The target was a DUF2795 domain-containing protein from Geodermatophilaceae.

Target sequence: MTDPHQSATSPGMGQGDVEHRAAIAEALGKEVWPADRETLVAKAQESNAPGRVLADLRRLPEGQRFENVQEVARALGIGTEQHRF

Starting binder sequence: SRREEVERIIRLHIRVAIKWAPKARDEGLAILRSPKGIDFKRAIRIAKKYRSHAPGLMDDLISFAEANQ

Predicted starting complex, target first:
């Protein structure tokens, strides 16, 4: 059983967040960036992304361009800011 | 099991590496197809080798694999 205050990963890193960012990255690929919400949703649909990934992308603010997965994750409240690129 | 969950997450990151860095394909597939399960050292090595294609995600893989081996 994992510590309820921390994931089963290293300190400062959530296992669910690590998985979630990678799932988004798998759905979107490298060549989509920069992109706005509509473009990201369309790309994820093209890739047959899981419904959760699609639902998350649809929650992104309209009118913003995202440069990478980390900006998307931050806008969705996923993960910590420890992994700056 | 815990090990199976850890390996699933590592496999996901290897798939990202292959997708974002096509040159990693043969190395990545070898890791994914290992009958002994995921070799954490090989996963870390591929993440370092192809890091520039997805720096944050590869750093995530390295840290996650190190913490769970």

All structures and outcomes described here were computed predictions, not measurements.

## Round 1: position 15

The binder's first helix was mutated from R to L at position 15, where arginine had rested against target E26 and formed a salt bridge with it. The mutant came out behind the starting design in the prediction and was dropped. Leucine only grazed E26, so the likely cost was the loss of a positive partner for that acidic side chain.

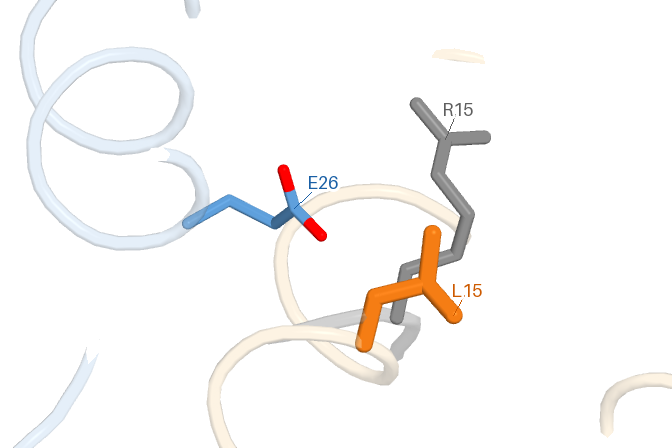
R to L at position 15, with the old side chain in gray, the new one in orange and target E26 in blue. Only one of the repeated predictions is pictured each time, with dashes for its possible hydrogen bonds; the text goes by what most predictions agree on, which may be fewer bonds.

## Round 2: position 2

Near the binder's N terminus, R to L at position 2 replaced a side chain that hydrogen-bonded to target Q15. The ranking hardly moved, and the starting design remained the running best. Leucine found no lasting contact, the binder shifted, and its E5 also lost a hydrogen bond to Q15. These polar contacts apparently contributed little.

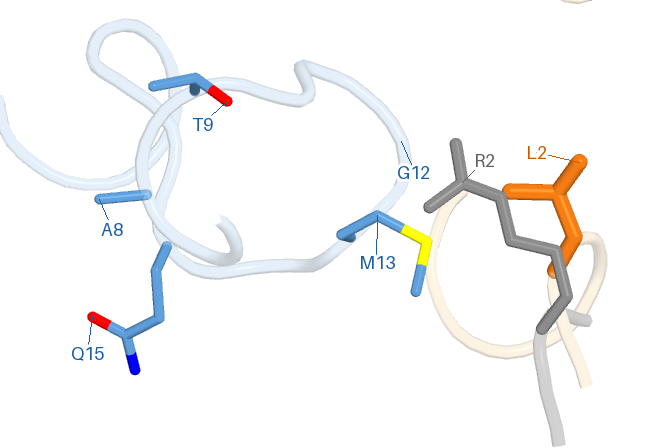
R to L at position 2, with target A8, T9, G12, M13 and Q15.

## Round 3: position 60

In the binder's fourth helix, D60 formed a salt bridge with target R21. With D to E at position 60, predicted binding was weaker, so aspartate stayed. Glutamate kept the salt bridge and also lay against R21, leaving the decline unexplained by the contacts.

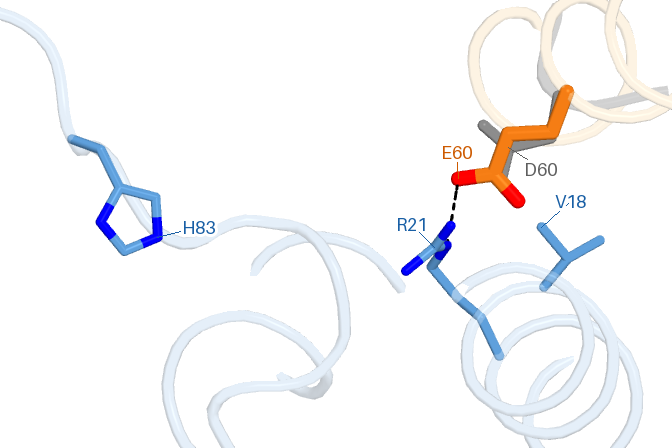
D to E at position 60, with target V18, R21 and H83.

## Round 4: position 68

The mutation N to H at position 68 altered a residue near the binder's C terminus that had no stable contact with the target. It ranked level with the running best and was not kept. Histidine brushed target Q15 in a shifted pose, while binder E5 lost its hydrogen bond to that residue.

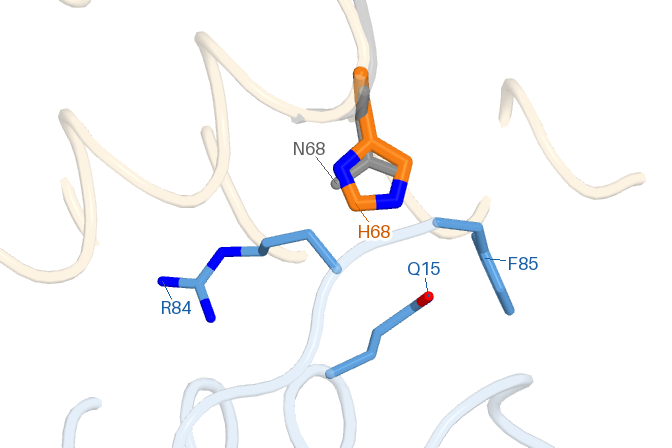
N to H at position 68, with the old binder overlaid on the new pose beside target Q15, R84 and F85.

## Round 5: position 20

Binder W20 touched target A25, G29, K30 and V69 and hydrogen-bonded to the A25 backbone. The mutation W to Y at position 20 came out ahead in the prediction and became the running best. Tyrosine gave up V69 but preserved the other contacts and added a hydrogen bond to the G29 backbone. Its hydroxyl can both donate and accept hydrogen bonds, which probably suited the backbone where the target's helix gave way to a loop.

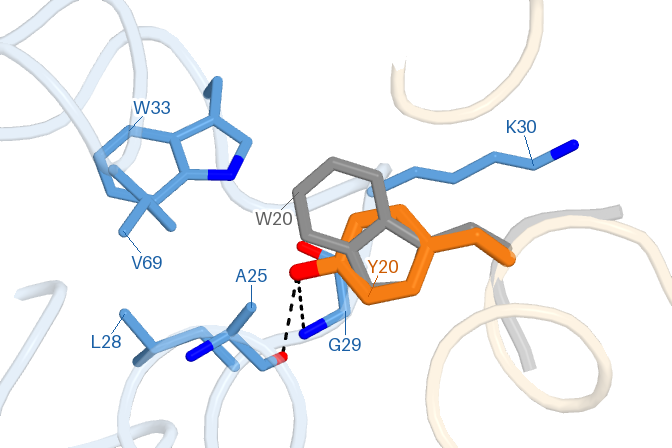
W to Y at position 20, with target A25, G29, K30, W33 and V69.

## Round 6: position 19

The neighboring binder residue, K19, hydrogen-bonded to the backbone of target E26 and touched G29. Predicted binding was about the same after K to R at position 19, and the mutation was set aside. Arginine added packing against E26 and a hydrogen bond to target S47, but approached target K43. Repulsion between the positive charges may have offset the gains.

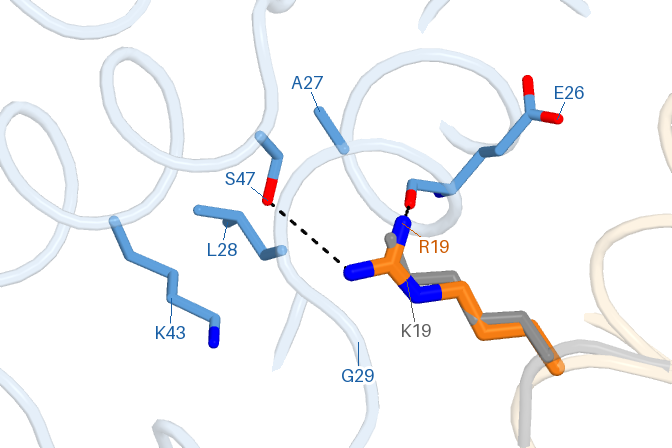
K to R at position 19, with target E26, G29, K43 and S47.

## Round 7: position 19

The mutation K to I at position 19 replaced the same lysine, beside target E26 and G29, with a branched hydrophobic residue. It ranked better and joined Y20 in the running best. Isoleucine lost the backbone hydrogen bond but nestled against both residues. Binder Y20 also gained a hydrogen bond to target W33, and binder P22 met target K30, suggesting that a compact, uncharged side chain let this region settle against the target's loop.

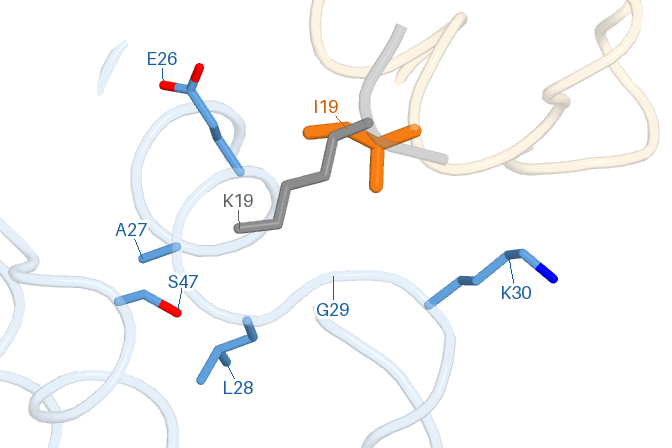
K to I at position 19, with target E26, G29, K30 and S47.

## Round 8: position 56

Binder G56 had only a glancing contact with target Q70. The mutation G to F at position 56 left predicted binding essentially unchanged and was not adopted. The ring leaned on Q70, but binder L57 lost touch with target V69 and binder R2 lost its hydrogen bond to target Q15, perhaps cancelling any benefit.

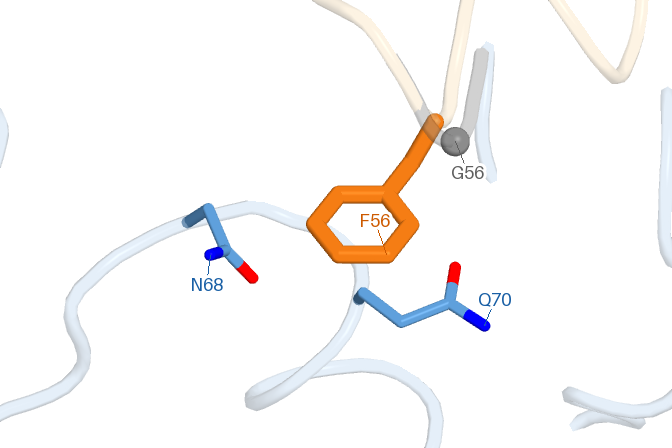
G to F at position 56, with target N68 and Q70.

## Round 9: position 5

The mutation E to M at position 5 removed a glutamate that hydrogen-bonded to target Q15. The prediction showed no real difference, and glutamate was retained. Methionine lay against Q15, while binder R2 lost its bond there and binder P22 left target K30. As in round 2, hydrogen bonding to Q15 seemed dispensable.

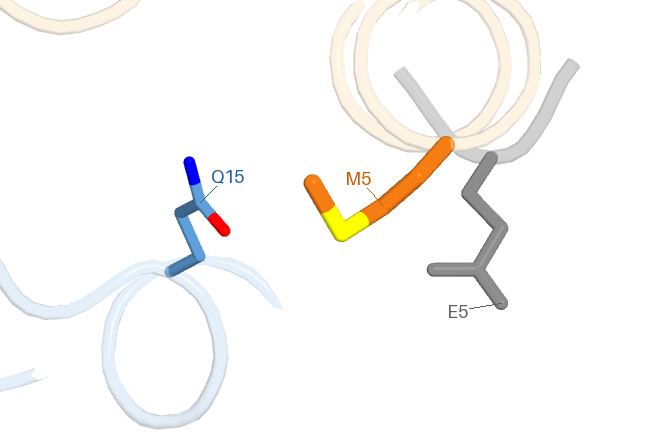
E to M at position 5, with target Q15.

## Round 10: position 57

From the binder's fourth helix, L57 covered target R21, A22, A25 and V69. The mutation L to F at position 57 was expected to reduce affinity and was discarded. Phenylalanine held only A22, and the binder's first helix lost contacts with target Q15 and A23. The rigid ring may have fitted this patch poorly and disturbed the neighboring helix.

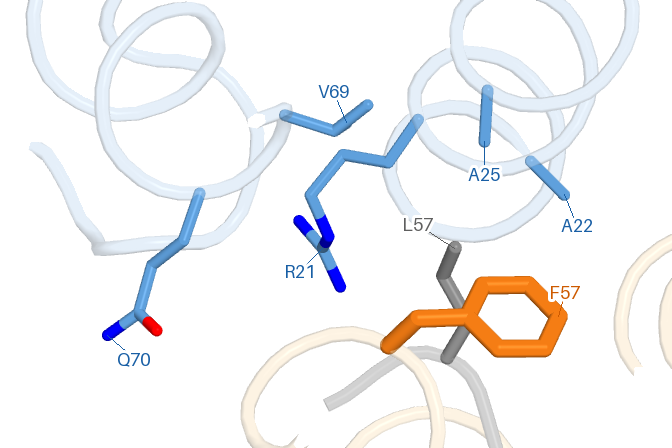
L to F at position 57, with target R21, A22, A25 and V69.

## Round 11: position 9

Binder I9 sat against target Q15 and E19. The design carrying I to F at position 9 ranked worse, so isoleucine stayed. Phenylalanine additionally reached target V18, but binder H13 lost that same contact, and binder E5 and I19 lost contacts with target Q15 and G29, respectively. The larger side chain probably made room for itself at the expense of the rest of the helix.

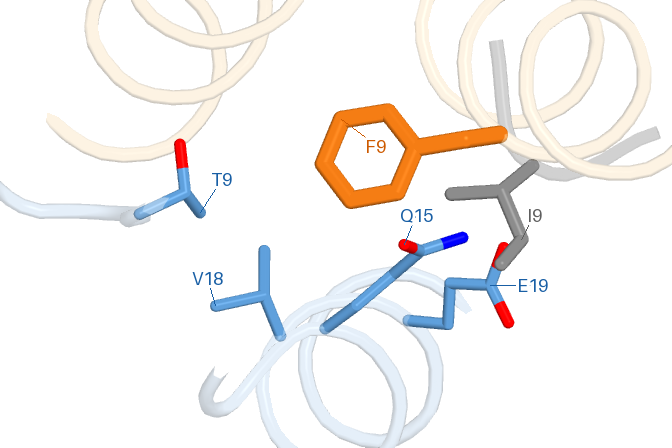
I to F at position 9, with target T9, Q15, V18 and E19.

## Round 12: position 2

The mutation R to V at position 2 again removed the arginine bonded to target Q15. It came out even in the prediction and was not carried forward. Valine made no persistent contact, and binder E5 lost its bond to Q15, much as with leucine.

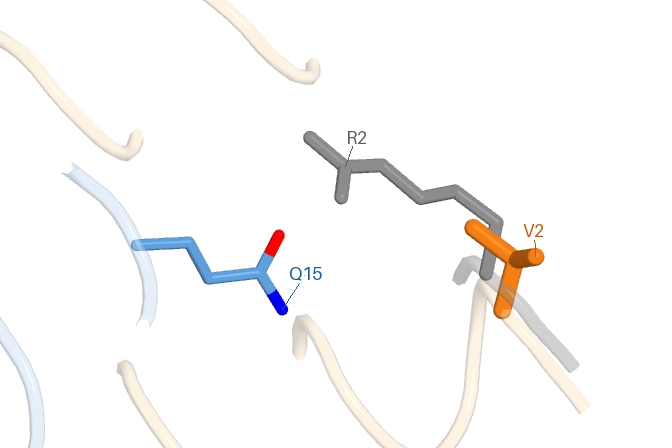
R to V at position 2, with target Q15.

## Round 13: position 57

The mutation L to I at position 57 moved the branch point of the side chain covering target R21, A22, A25 and V69. Predicted affinity was similar, and leucine remained. Isoleucine kept R21 and A25, both of which phenylalanine had lost, hinting that these were the more important contacts.

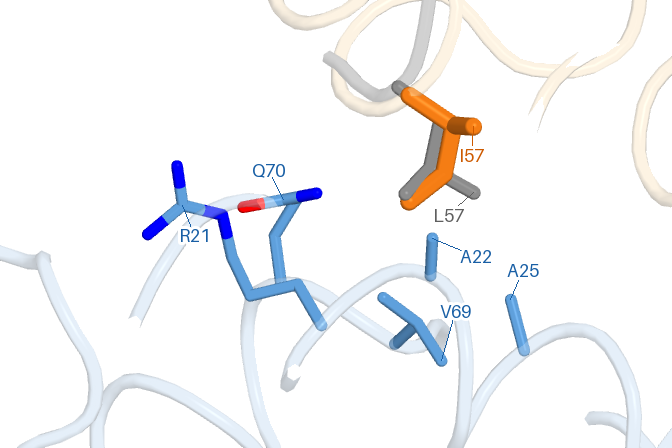
L to I at position 57, with target R21, A22, A25 and V69.

## Round 14: position 5

With E to K at position 5, a binder residue hydrogen-bonded to target Q15 had its charge reversed. The mutant ranked alongside the running best without replacing it. Lysine scarcely reached Q15, and binder R2 lost its bond there. Tolerance of acidic, neutral and basic residues suggested that charge mattered little at this position.

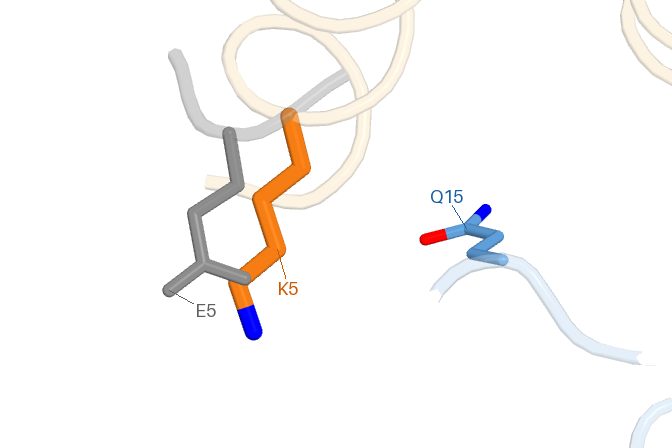
E to K at position 5, with target Q15.

## Round 15: position 16

Binder V16 fitted against target A22, A25 and E26. Predicted binding was weaker with V to L at position 16, and valine was kept. Leucine touched the same residues, but binder L12 lost target E19, and binder I19 lost target E26 and G29. Small alanines allow helices to approach closely, so the longer side chain probably propped the surfaces apart.

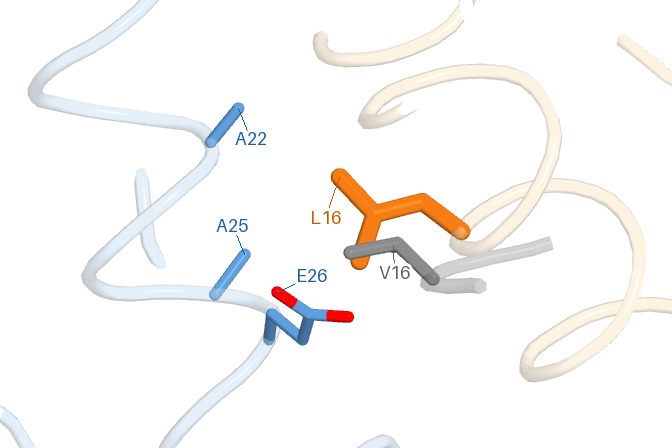
V to L at position 16, with target A22, A25 and E26.

## Round 16: position 12

The mutation L to E at position 12 introduced a charge where leucine had spanned target E19, A22, A23 and E26. It came out behind in the prediction and was rejected. The binder adopted a different pose, with glutamate against target M13, G14 and V18 and hydrogen-bonded to the Q15 backbone. A carboxylate was presumably ill suited to a nonpolar patch flanked by acidic residues.

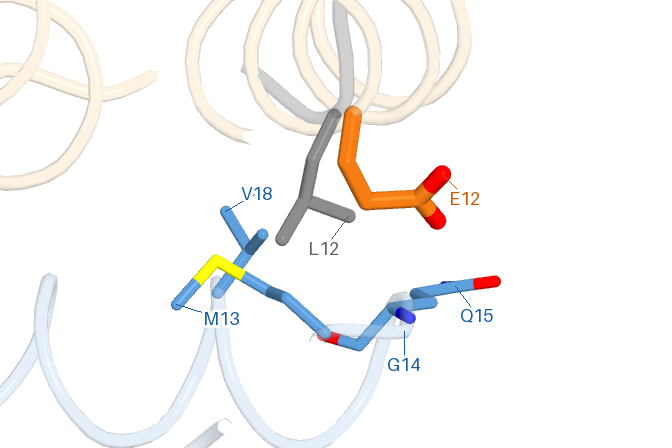
L to E at position 12, with the old binder overlaid on the new pose beside target M13, G14, Q15 and V18.

## Round 17: position 57

The mutation L to W at position 57 greatly enlarged the side chain facing target R21, A22, A25 and V69. The ranking was little changed, and leucine again stayed. Tryptophan kept those contacts, reached target Q70 and A73, and hydrogen-bonded to the R21 backbone. Changes elsewhere may have balanced this: binder Y20 gained target V69 but lost its bond to target W33, and binder I19 left target G29. Size alone therefore could not explain the phenylalanine result.

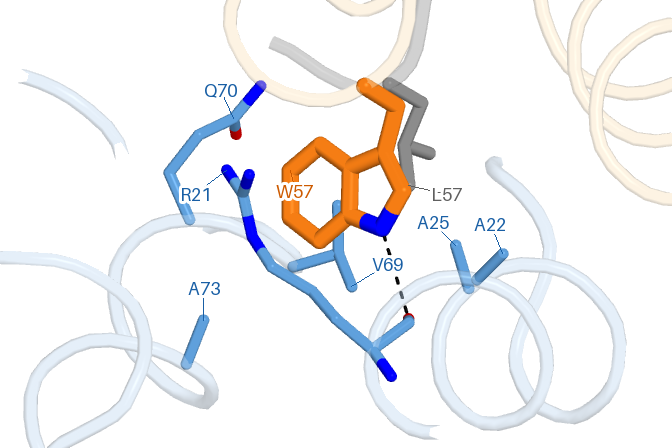
L to W at position 57, with target R21, A22, A25, V69, Q70 and A73.

## Round 18: position 9

The mutation I to V at position 9 shortened the side chain touching target Q15 and E19. It had no clear effect on predicted binding and was not retained. Valine held only E19, and binder E5 and P22 lost their contacts with target Q15 and K30, respectively. This site seemed to tolerate trimming better than added bulk.

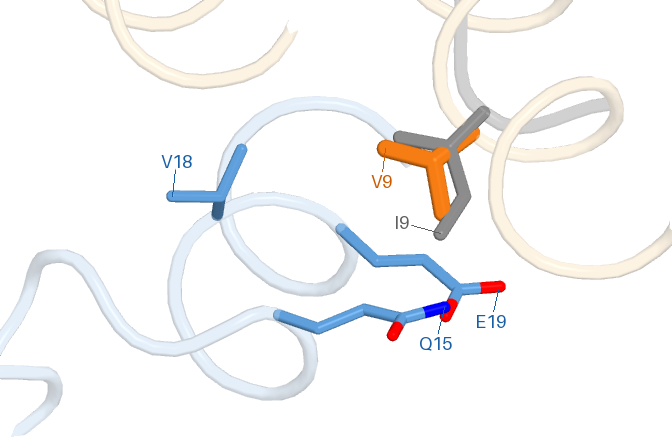
I to V at position 9, with target Q15, V18 and E19.

## Round 19: position 20

Binder Y20 lay over target A25, G29 and K30, hydrogen-bonding to W33 and the A25 and G29 backbone. The design with Y to D at position 20 ranked far worse, so tyrosine remained. The binder could not be placed reliably on the target, leaving no contacts to interpret. Short, charged aspartate probably could not replace the reach and packing surface of either aromatic residue.

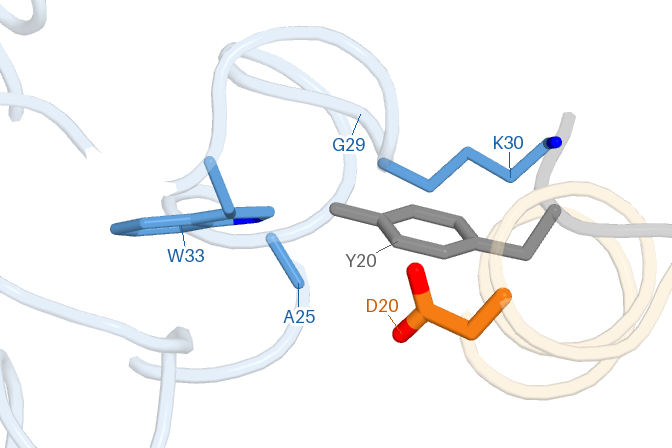
Y to D at position 20, with target A25, G29, K30 and W33.

## What the predictions favored

The overall best design combined W to Y at position 20 with K to I at position 19. It ranked far better than the start, and its interface was predicted with confidence.

Final binder sequence: SRREEVERIIRLHIRVAIIYAPKARDEGLAILRSPKGIDFKRAIRIAKKYRSHAPGLMDDLISFAEANQ

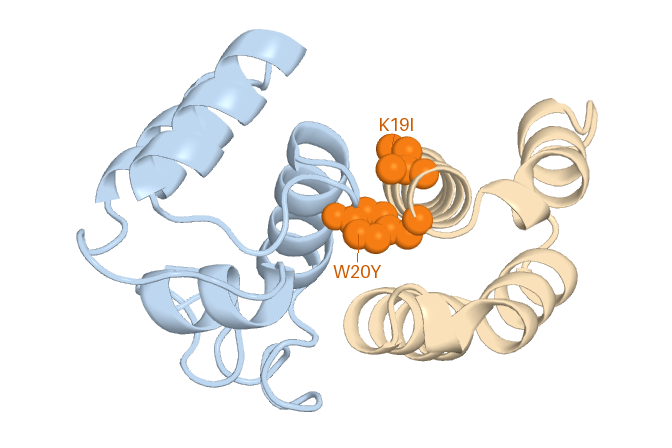
The final complex, with the target in pale blue, the binder in pale orange and the mutated side chains as orange spheres.

The predictions favored a closely fitting hydrophobic face over target A22, A23 and A25. On the binder, this meant leucine rather than glutamate at position 12, compact valine rather than leucine at 16, and isoleucine or valine rather than phenylalanine at nearby 9. Position 57 accepted leucine, isoleucine or tryptophan, all of which reached target R21 and A25, whereas phenylalanine was disfavored. At the target's loop, the preferred binder residues were isoleucine at 19 and tyrosine at 20, whose ring and hydroxyl supplied both packing and hydrogen bonds. Aspartate at 20 was the clearest choice to avoid.

Around this core, the predictions favored keeping binder R15 paired with target E26 and binder D60 with target R21. Binder positions 2, 5, 56 and 68 tolerated the mutations tried. Added bulk brought no predicted advantage when it gained local contacts at the cost of others across the interface.